# Substitutions in an antibody Fv modelled against a Kribbella cupin protein

The starting design is an antibody Fv that sits across a strand-and-loop surface of a cupin domain-containing protein from Kribbella.

Target sequence: MTNEPIDLRAVLATFDDLWNPRIAARINDYDIRVTHVKGSYIWHVHDSTDELFLTLDGDFNIAVRDPDERVISLPAGSLFVVPKGIYHRPFSDGGAQILVMDPANTPTTGDTHDPLPDHIQTHTGIEL

Starting design: VH: QVQLLQSGAELVRPGASVTLSCKASGYDFPEFYMHWVKQTPVRGLDWIGAFSAHNDKTASNQKVKGRAILTADKSSSTAYMELRSLTSEDSAVYYCTRLSIFEGENVWGTGTTVTVSS VL: DVLMTQTPLSLPVSLGGQASISCRSSQSLVDSSGNTYLEWYLQKPGQSPKLLIYKVSNRDSGVPDRFSGSGSGTDFTLKISRVETEDLGVYYCFQRSIPVKTFGGGTKLEIK

Backbone model:
């Protein structure tokens, strides 16, 4: 595989589904994942890993409990790292495109989570 | 339904310690922080702190740090607050509460009266 | 700590009248994401506090529309139209925008 720049907008243009990140790149033992999002994800937590969110486009938010329930607003170009052990729920009323950075094989739904609705499935990122 | 059932009234002497309990039901207890609030006629409501049974994190008002110890037991879904070195200023009603910014998710316990008298 | 100052301390009203309660914070309650976590509680005699308004102006479930919250930055108001006997009690504002959450001193709503 050539070591070429990756056009994240081009990667995001190859799929339309929501909340199903593709692994765009790897650095060390981390995945760089990108996805379309709209509506609310589920409350979930990663007990042993931090999780980075970066907004590429649109209006993205993360509800957190630590200890205050509050909403973290991430306009395009902003990033936020949810510390391990913190329950959070990503959401976007109008839709967004985001980058998520996790260790490889991190389940999308966390270690503990609310019951999964039909449209959300657990996986560890989709290979391109 | 979500319920927070608090332990009964306590009559204690100055210098002693007391442990108050708050049993939660109707939700996944570790998912939320449990908050504690003190109420006196003079000062009204004062936030004491919060504890997560999920990761054992504590946030507390610095005025009570070291005297109010917050813990929980996941297996019984029970939150605890230990008040140490009691004085008459600790005489109050103490509430446990699940605070939320989302509609319909705010829940308060019934309160526990602590009376400190010699 | 953020100081929350409520006025008045006591508010006598006639049944069916209007009530207005002011809450002022010692610093802006707007957080880095643009949210303001200012709440209003009612504590009726012999009961636990009950949430009325969250995020300045949103009514909690089951709260009648005669309760309305408003304000921004440091100045907030709770208004009650057509006061009923079930509205009597002590009203508290509460902020959770700034660490070390703080309540106002309370406003007792009572009949003239």
């Amino acid at each position: 595989m050539t070591n070429e720049p990756i056009d994240l907008r081009a990667v995001l243009a190859t799929f339309d589904d929501l909340w199903n990140p593709r692994i765009a790149a790897r650095i060390n033992d981390y995945d760089i994942r990108v996805t379309h999002v709209k509506g609310s994800y589920i409350w979930h937590v990663h007990d042993s890993t931090d999780e980075l969110f970066l907004t590429l486009d649109g209006d993205f938010n993360i509800a957190v409990r630590d200890p205050d329930e509050r909403v973290i607003s991430l306009p395009a170009g902003s990033l936020f790292v949810v510390p391990k052990g913190i329950y959070h729920r990503p959401f976007s009323d109008g839709g967004a495109q985001i980058l998520v950075m996790d260790p490889a094989n991190t389940p999308t739904t966390g270690d503990t989570h609310d019951p999964l609705p039909d449209h959300i499935q657990t996986h560890t990122g989709i290979e391109l | 339904q979500v319920q927070l059932l608090q332990s009964g009234a306590e009559l204690v002497r100055p210098g002693a310690s007391v442990t108050l309990s708050c049993k939660a039901s109707g939700y996944d207890f570790p998912e939320f922080y449990m908050h504690w609030v003190k109420q006196t006629p003079v000062r009204g409501l004062d936030w004491i702190g919060a504890f997560s049974a999920h990761n054992d994190k504590t946030a507390s008002n610095q005025k009570v740090k070291g005297r109010a110890i917050l813990t929980a037991d996941k297996s019984s879904s029970t939150a605890y607050m230990e008040l140490r070195s009691l004085t008459s200023e600790d005489s109050a009603v103490y509430y446990c509460t699940r605070l939320s910014i989302f509609e319909g998710e705010n829940v308060w316990g019934t309160g526990t009266t602590v009376t400190v008298s010699s | 700590d953020v100081l929350m100052t409520q006025t008045p301390l006591s508010l006598p009203v006639s049944l069916g009248g209007q009530a207005s309660i002011s809450c002022r914070s010692s610093q802006s309650l707007v957080d880095s994401s643009g949210n303001t976590y200012l709440e209003w509680y009612l504590q009726k005699p012999g009961q636990s506090p009950k949430l009325l308004i969250y995020k300045v102006s949103n009514r909690d479930s089951g709260v009648p529309d005669r309760f309305s919250g408003s304000g921004s930055g440091t100045d907030f108001t709770l208004k009650i139209s057509r006061v009923e006997t079930e509205d009597l009690g002590v009203y508290y504002c509460f902020q959770r925008s700034i660490p070390v959450k703080t309540f106002g001193g309370g406003t007792k709503l009572e009949i003239k």

Binder residues carry H: (heavy) or L: (light), and target residues have no prefix. Numbering is sequential along each chain. Structures and outcomes alike are computed, and none has been confirmed by experiment.

The interface centres on Arg65 through Ser73. CDR-H1 covers Arg65 to Pro67, CDR-H2 reaches Asp47, Gly85 and Tyr87, and CDR-H3 meets Trp43, Glu69 and Arg70. The light chain follows the strand from Arg70 to Ser73 and forms a salt bridge with Asp68. Each trial is compared with the parent, the best design so far.

## 1. H:Ser100→Tyr

With H:Ser100→Tyr in CDR-H3, the design is expected to be a stronger binder and becomes the parent. Serine hydrogen-bonds to Glu69, whereas tyrosine only grazes it. However, H:His35 and H:Ala50 now engage Pro67, and H:Glu105 no longer lies near the similarly charged Glu69. The benefit may therefore come from rearrangement around the ring.

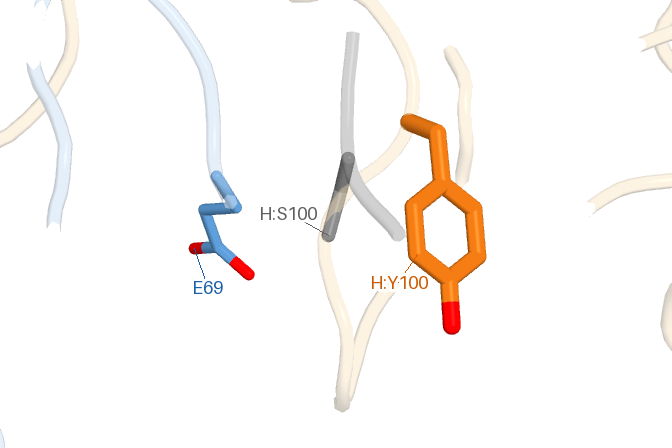
H:Ser100→Tyr beside Glu69, with the old side chain gray, the new one orange and the target blue. In every panel, a dashed line is a polar contact in that particular model; a bond that most other predictions lack is treated as absent in the text.

## 2. H:Ala50→Tyr and H:Tyr100→Phe

Combining H:Ala50→Tyr in CDR-H2 with H:Tyr100→Phe is expected to give a weaker binder, so neither is kept. H:Tyr50 contacts Pro67 as alanine does, and H:Phe100 only brushes Asp68 and Glu69. Pro67 loses its backbone hydrogen bond with H:His35 and its contact with H:Ala59. Crowding near the proline is plausible, but the two effects cannot be separated.

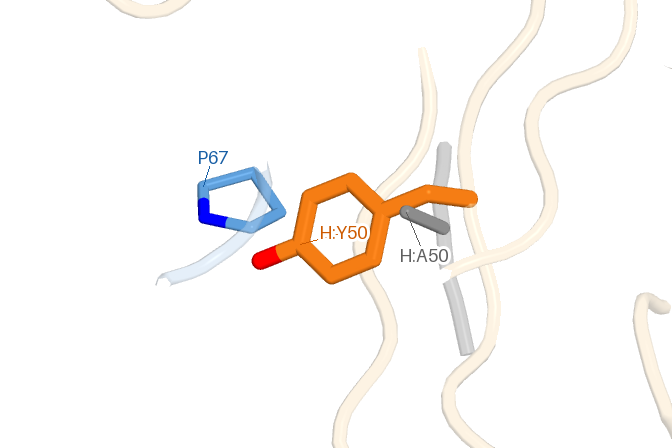
H:Ala50→Tyr beside Pro67.

## 3. H:Ser52→Ile

The CDR-H2 substitution H:Ser52→Ile is expected to make a stronger binder and is carried forward. Serine has no stable target contact, while isoleucine rests against Tyr87. Nearby, H:His54 gains a hydrogen bond to Tyr87 and contact with Thr112. H:Glu31 trades its salt bridge and packing with Arg65 for a backbone hydrogen bond, and H:His35 loses its bond to Pro67. Nonpolar cover for the Tyr87 ring appears to outweigh these losses.

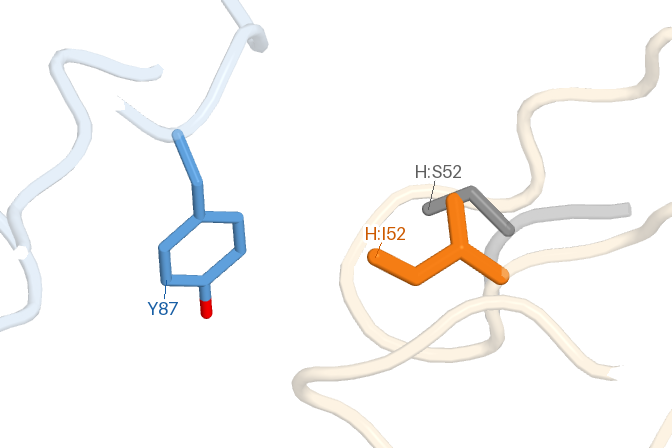
H:Ser52→Ile beside Tyr87.

## 4. H:Ala59→Lys

A weaker binder is expected from H:Ala59→Lys in CDR-H2, and the parent stands. Lysine keeps the Pro67 contact and adds a salt bridge to Asp66, while L:Arg96 pairs with Asp68 and L:Lys101 reaches Pro67. These gains do not explain the result, although confining a long, charged side chain may be costly.

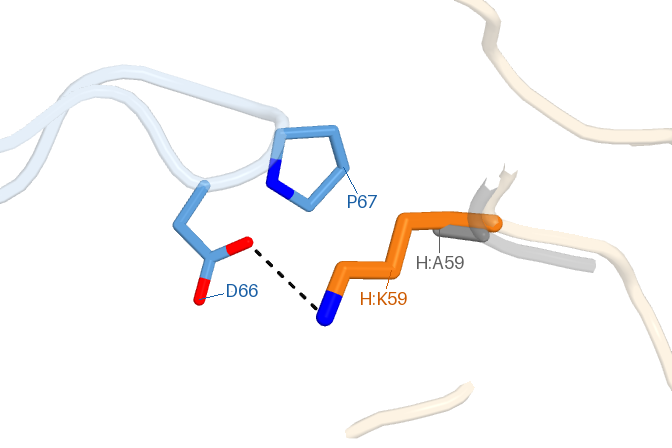
H:Ala59→Lys with Asp66 and Pro67.

## 5. H:Glu31→Ala

The CDR-H1 variant H:Glu31→Ala is expected to bind about as well as the parent and is not adopted. Alanine preserves the backbone hydrogen bond to Arg65 and the contact with Tyr87, while removing a negative charge near Asp114. The carboxylate seems to have little net effect.

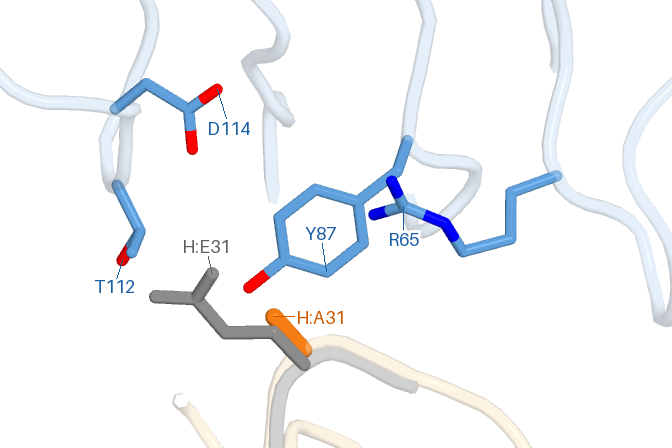
H:Glu31→Ala with Arg65, Tyr87, Thr112 and Asp114.

## 6. H:Phe102→Tyr

H:Phe102→Tyr in CDR-H3 is expected to yield a weaker binder and is dropped. Phenylalanine lies against Ala63, Glu69, Arg70 and Val71. Tyrosine keeps only the backbone hydrogen bond to Glu69, and H:Tyr33 also loses contact with Arg65. The added hydroxyl probably lacks room or a polar partner, unseating the ring.

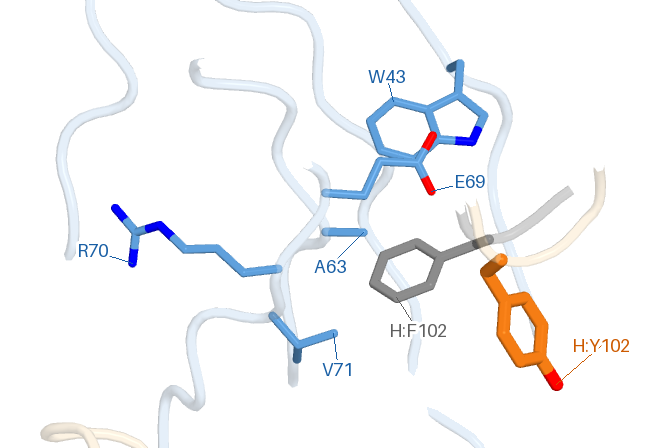
H:Phe102→Tyr with Trp43, Ala63, Glu69, Arg70 and Val71.

## 7. H:Phe32→Leu and L:Asp31→Glu

With H:Phe32→Leu in CDR-H1 and L:Asp31→Glu in CDR-L1, the design is expected to be a much weaker binder, and both are discarded. Leucine still contacts Arg65, and the longer glutamate turns a marginal contact with Arg70 into a salt bridge. CDR-H2 gains contacts too, but L:Ser33 loses its hold on Ile72 and Ser73, including a hydrogen bond. Release of that strand may be the cost, though neither substitution can be singled out.

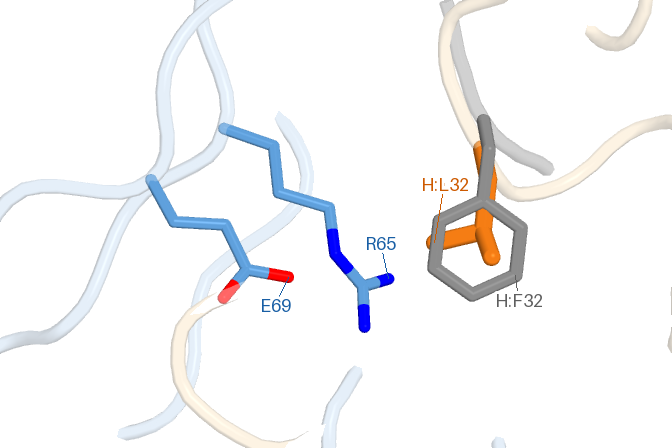
H:Phe32→Leu with Arg65 and Glu69.

## 8. H:Glu31→Ala and H:Tyr33→Trp

Pairing H:Glu31→Ala with H:Tyr33→Trp in CDR-H1 is expected to produce a stronger binder, which becomes the parent. Tryptophan keeps tyrosine's contacts with Arg65 and Pro67, gives up Asp66 and hydrogen-bonds to the Arg65 backbone. H:His35 gains contact with Asp68, and H:Lys57 with Gly85. Alanine again removes a charge near Asp114, although H:Asp28 now approaches it. Because alanine alone is neutral in trial 5, tryptophan probably drives the gain, its indole offering both a broad surface and an NH donor.

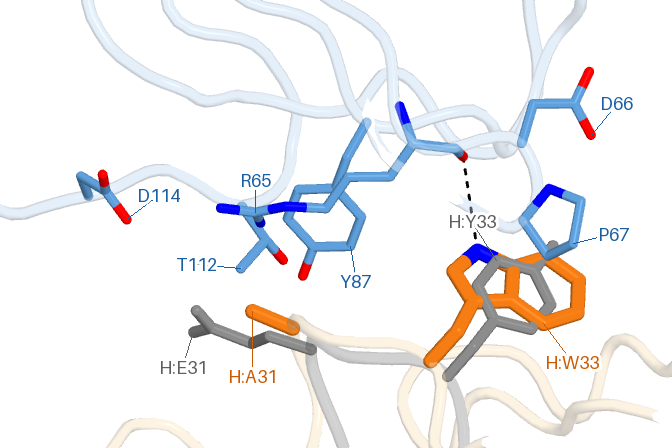
H:Tyr33→Trp and H:Glu31→Ala with Arg65, Asp66, Pro67, Tyr87 and Asp114.

## 9. L:Tyr37→Glu

The CDR-L1 variant L:Tyr37→Glu is expected to be a weaker binder and is set aside. Tyrosine lies along Arg70 and hydrogen-bonds to the Val71 backbone, whereas glutamate makes no lasting contact. The salt bridge from L:Arg96 to Asp68 also disappears, as does contact of H:His35 with Asp68 and of L:Ser33 with Ile72. A charge complementary to Arg70 apparently cannot replace the ring and its hydroxyl.

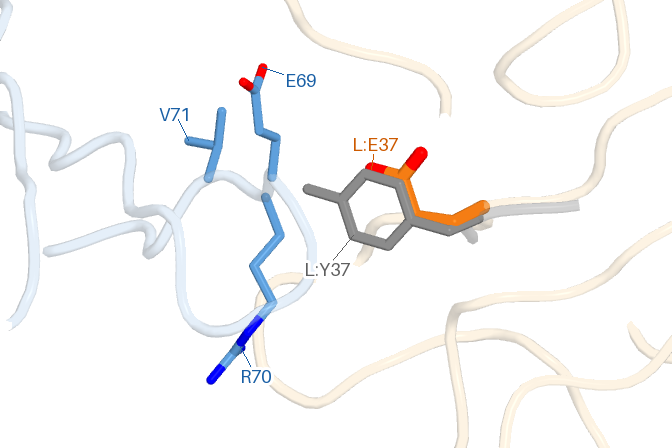
L:Tyr37→Glu with Glu69, Arg70 and Val71.

## 10. H:Phe32→Tyr

H:Phe32→Tyr leaves expected binding essentially unchanged, so phenylalanine stays. Either ring rests against Arg65, and tyrosine adds a hydrogen bond to it. That bond may merely repay the cost of displacing water.

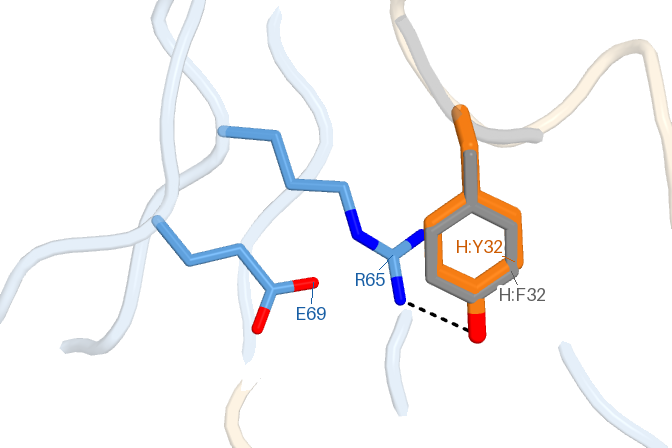
H:Phe32→Tyr with Arg65 and Glu69.

## 11. H:Ala31→Tyr

After H:Ala31→Tyr, the design is expected to be a much weaker binder, and alanine is retained. Tyrosine maintains the Arg65 and Tyr87 interactions and reaches Thr112, while L:Lys101 meets Pro67 and H:Asp28 leaves Asp114. These contacts do not account for the large decline. Since alanine and glutamate perform alike, a bulky, rigid ring may be hard to accommodate here.

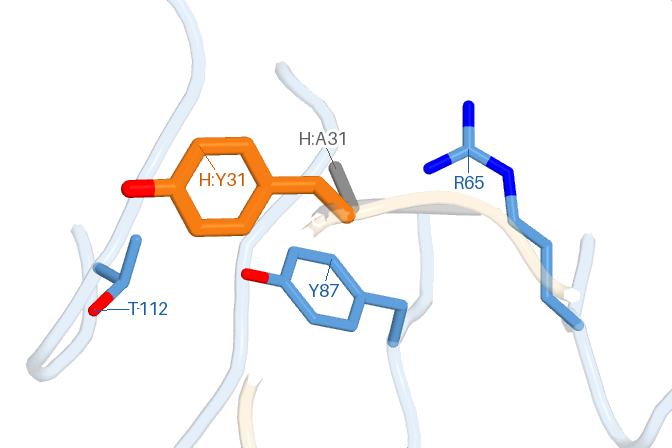
H:Ala31→Tyr with Arg65, Tyr87 and Thr112.

## 12. H:Glu103→Lys

Reversing a CDR-H3 charge with H:Glu103→Lys is expected to give a weaker binder, and the parent remains. Glutamate only skims Arg89, and lysine finds no steady partner. H:Phe102 loses contact with Ala63, as does H:His35 with Asp68. A positive charge near Arg89 may shift the loop and disturb the neighbouring phenylalanine.

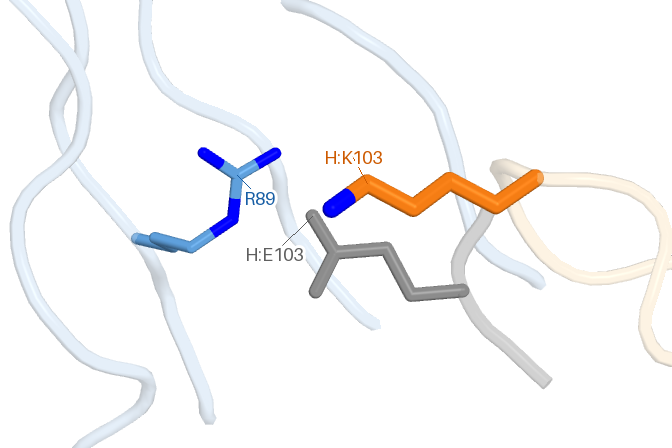
H:Glu103→Lys with Arg89.

## 13. H:Phe32→Trp

The variant carrying H:Phe32→Trp is expected to be a weaker binder and is not kept. Tryptophan contacts Arg65 as phenylalanine does, and L:Lys101 gains contact with Pro67, so the contacts offer no clear cause. Given that tyrosine is tolerated, the indole may be too wide for this position.

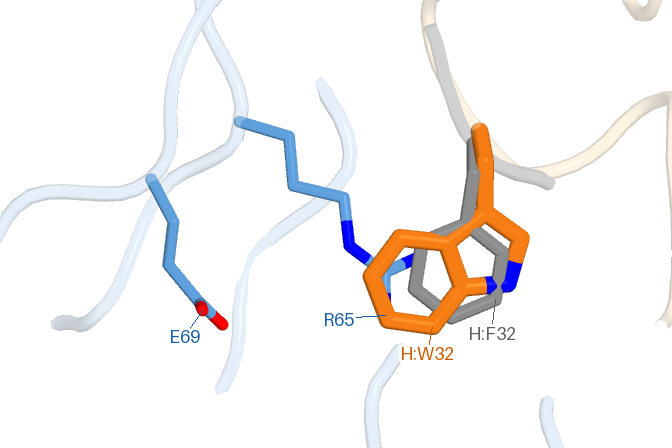
H:Phe32→Trp with Arg65 and Glu69.

## 14. H:Ile101→Arg and H:Phe102→Ile

Together, H:Ile101→Arg and H:Phe102→Ile are expected to make a weaker binder, and neither is carried forward. H:Ile101 sits against Glu69, but arginine scarcely reaches it and forms no salt bridge. H:Phe102 spans Trp43, Ala63 and Glu69 to Val71, with a backbone hydrogen bond to Glu69, whereas its replacement only grazes Glu69. H:Tyr100 gains contact with Asp68 and Glu69. Lost aromatic packing would agree with trial 6, though the arginine may also contribute.

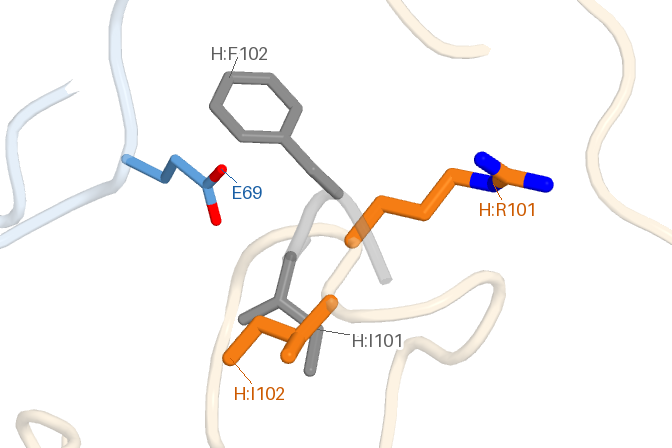
H:Phe102→Ile and H:Ile101→Arg beside Glu69, with the old binder superimposed on the new pose.

## 15. L:Asp31→Asn

L:Asp31→Asn is expected to result in a weaker binder, so aspartate stays. Its slight contact with Arg70 vanishes with the neutral amide, as does the hydrogen bond from the L:Arg96 backbone to Arg70. L:Lys101 is no longer near Arg70 either. The negative charge may help position this arginine among the light chain's basic residues.

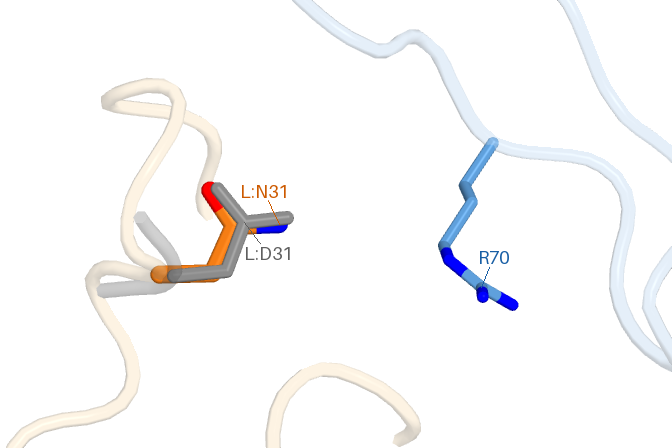
L:Asp31→Asn with Arg70.

## The resulting design

The best design is that of trial 8, carrying H:Glu31→Ala, H:Tyr33→Trp, H:Ser52→Ile and H:Ser100→Tyr. It is expected to be a much stronger binder than the starting Fv, and its interface is predicted with confidence.

Final design: VH: QVQLLQSGAELVRPGASVTLSCKASGYDFPAFWMHWVKQTPVRGLDWIGAFIAHNDKTASNQKVKGRAILTADKSSSTAYMELRSLTSEDSAVYYCTRLYIFEGENVWGTGTTVTVSS VL: DVLMTQTPLSLPVSLGGQASISCRSSQSLVDSSGNTYLEWYLQKPGQSPKLLIYKVSNRDSGVPDRFSGSGSGTDFTLKISRVETEDLGVYYCFQRSIPVKTFGGGTKLEIK

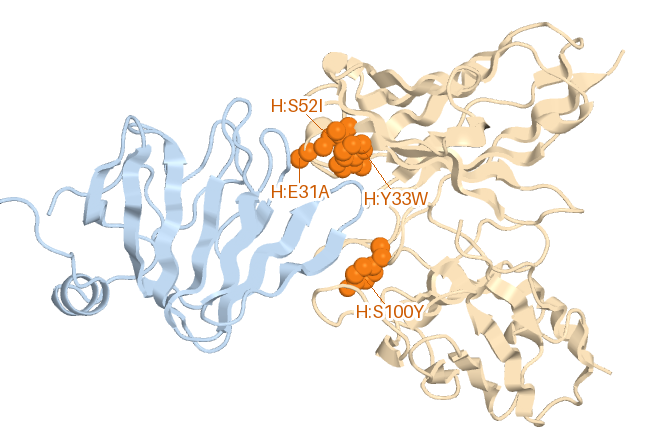
The final complex, with the target pale blue, the binder pale orange and the substituted side chains as orange spheres.

Against this target, the predictions favor well-fitted rings and hydrogen bonds to the target backbone along Arg65 to Ser73. That means tryptophan at H:33 over Arg65 and Pro67, phenylalanine or tyrosine at H:32, phenylalanine at H:102, and tyrosine at L:37 along Arg70. They also favor nonpolar isoleucine at H:52 against Tyr87, tyrosine at H:100 despite its scant direct contact, and retention of the acidic L:Asp31 and H:Glu103 near Arg70 and Arg89.

They disfavor tyrosine at H:31 or H:102, tryptophan at H:32, lysine at H:59 or H:103, and glutamate at L:37. An added salt bridge or hydrogen bond does not by itself ensure better predicted binding, and fit to the surface appears to be the safer guide.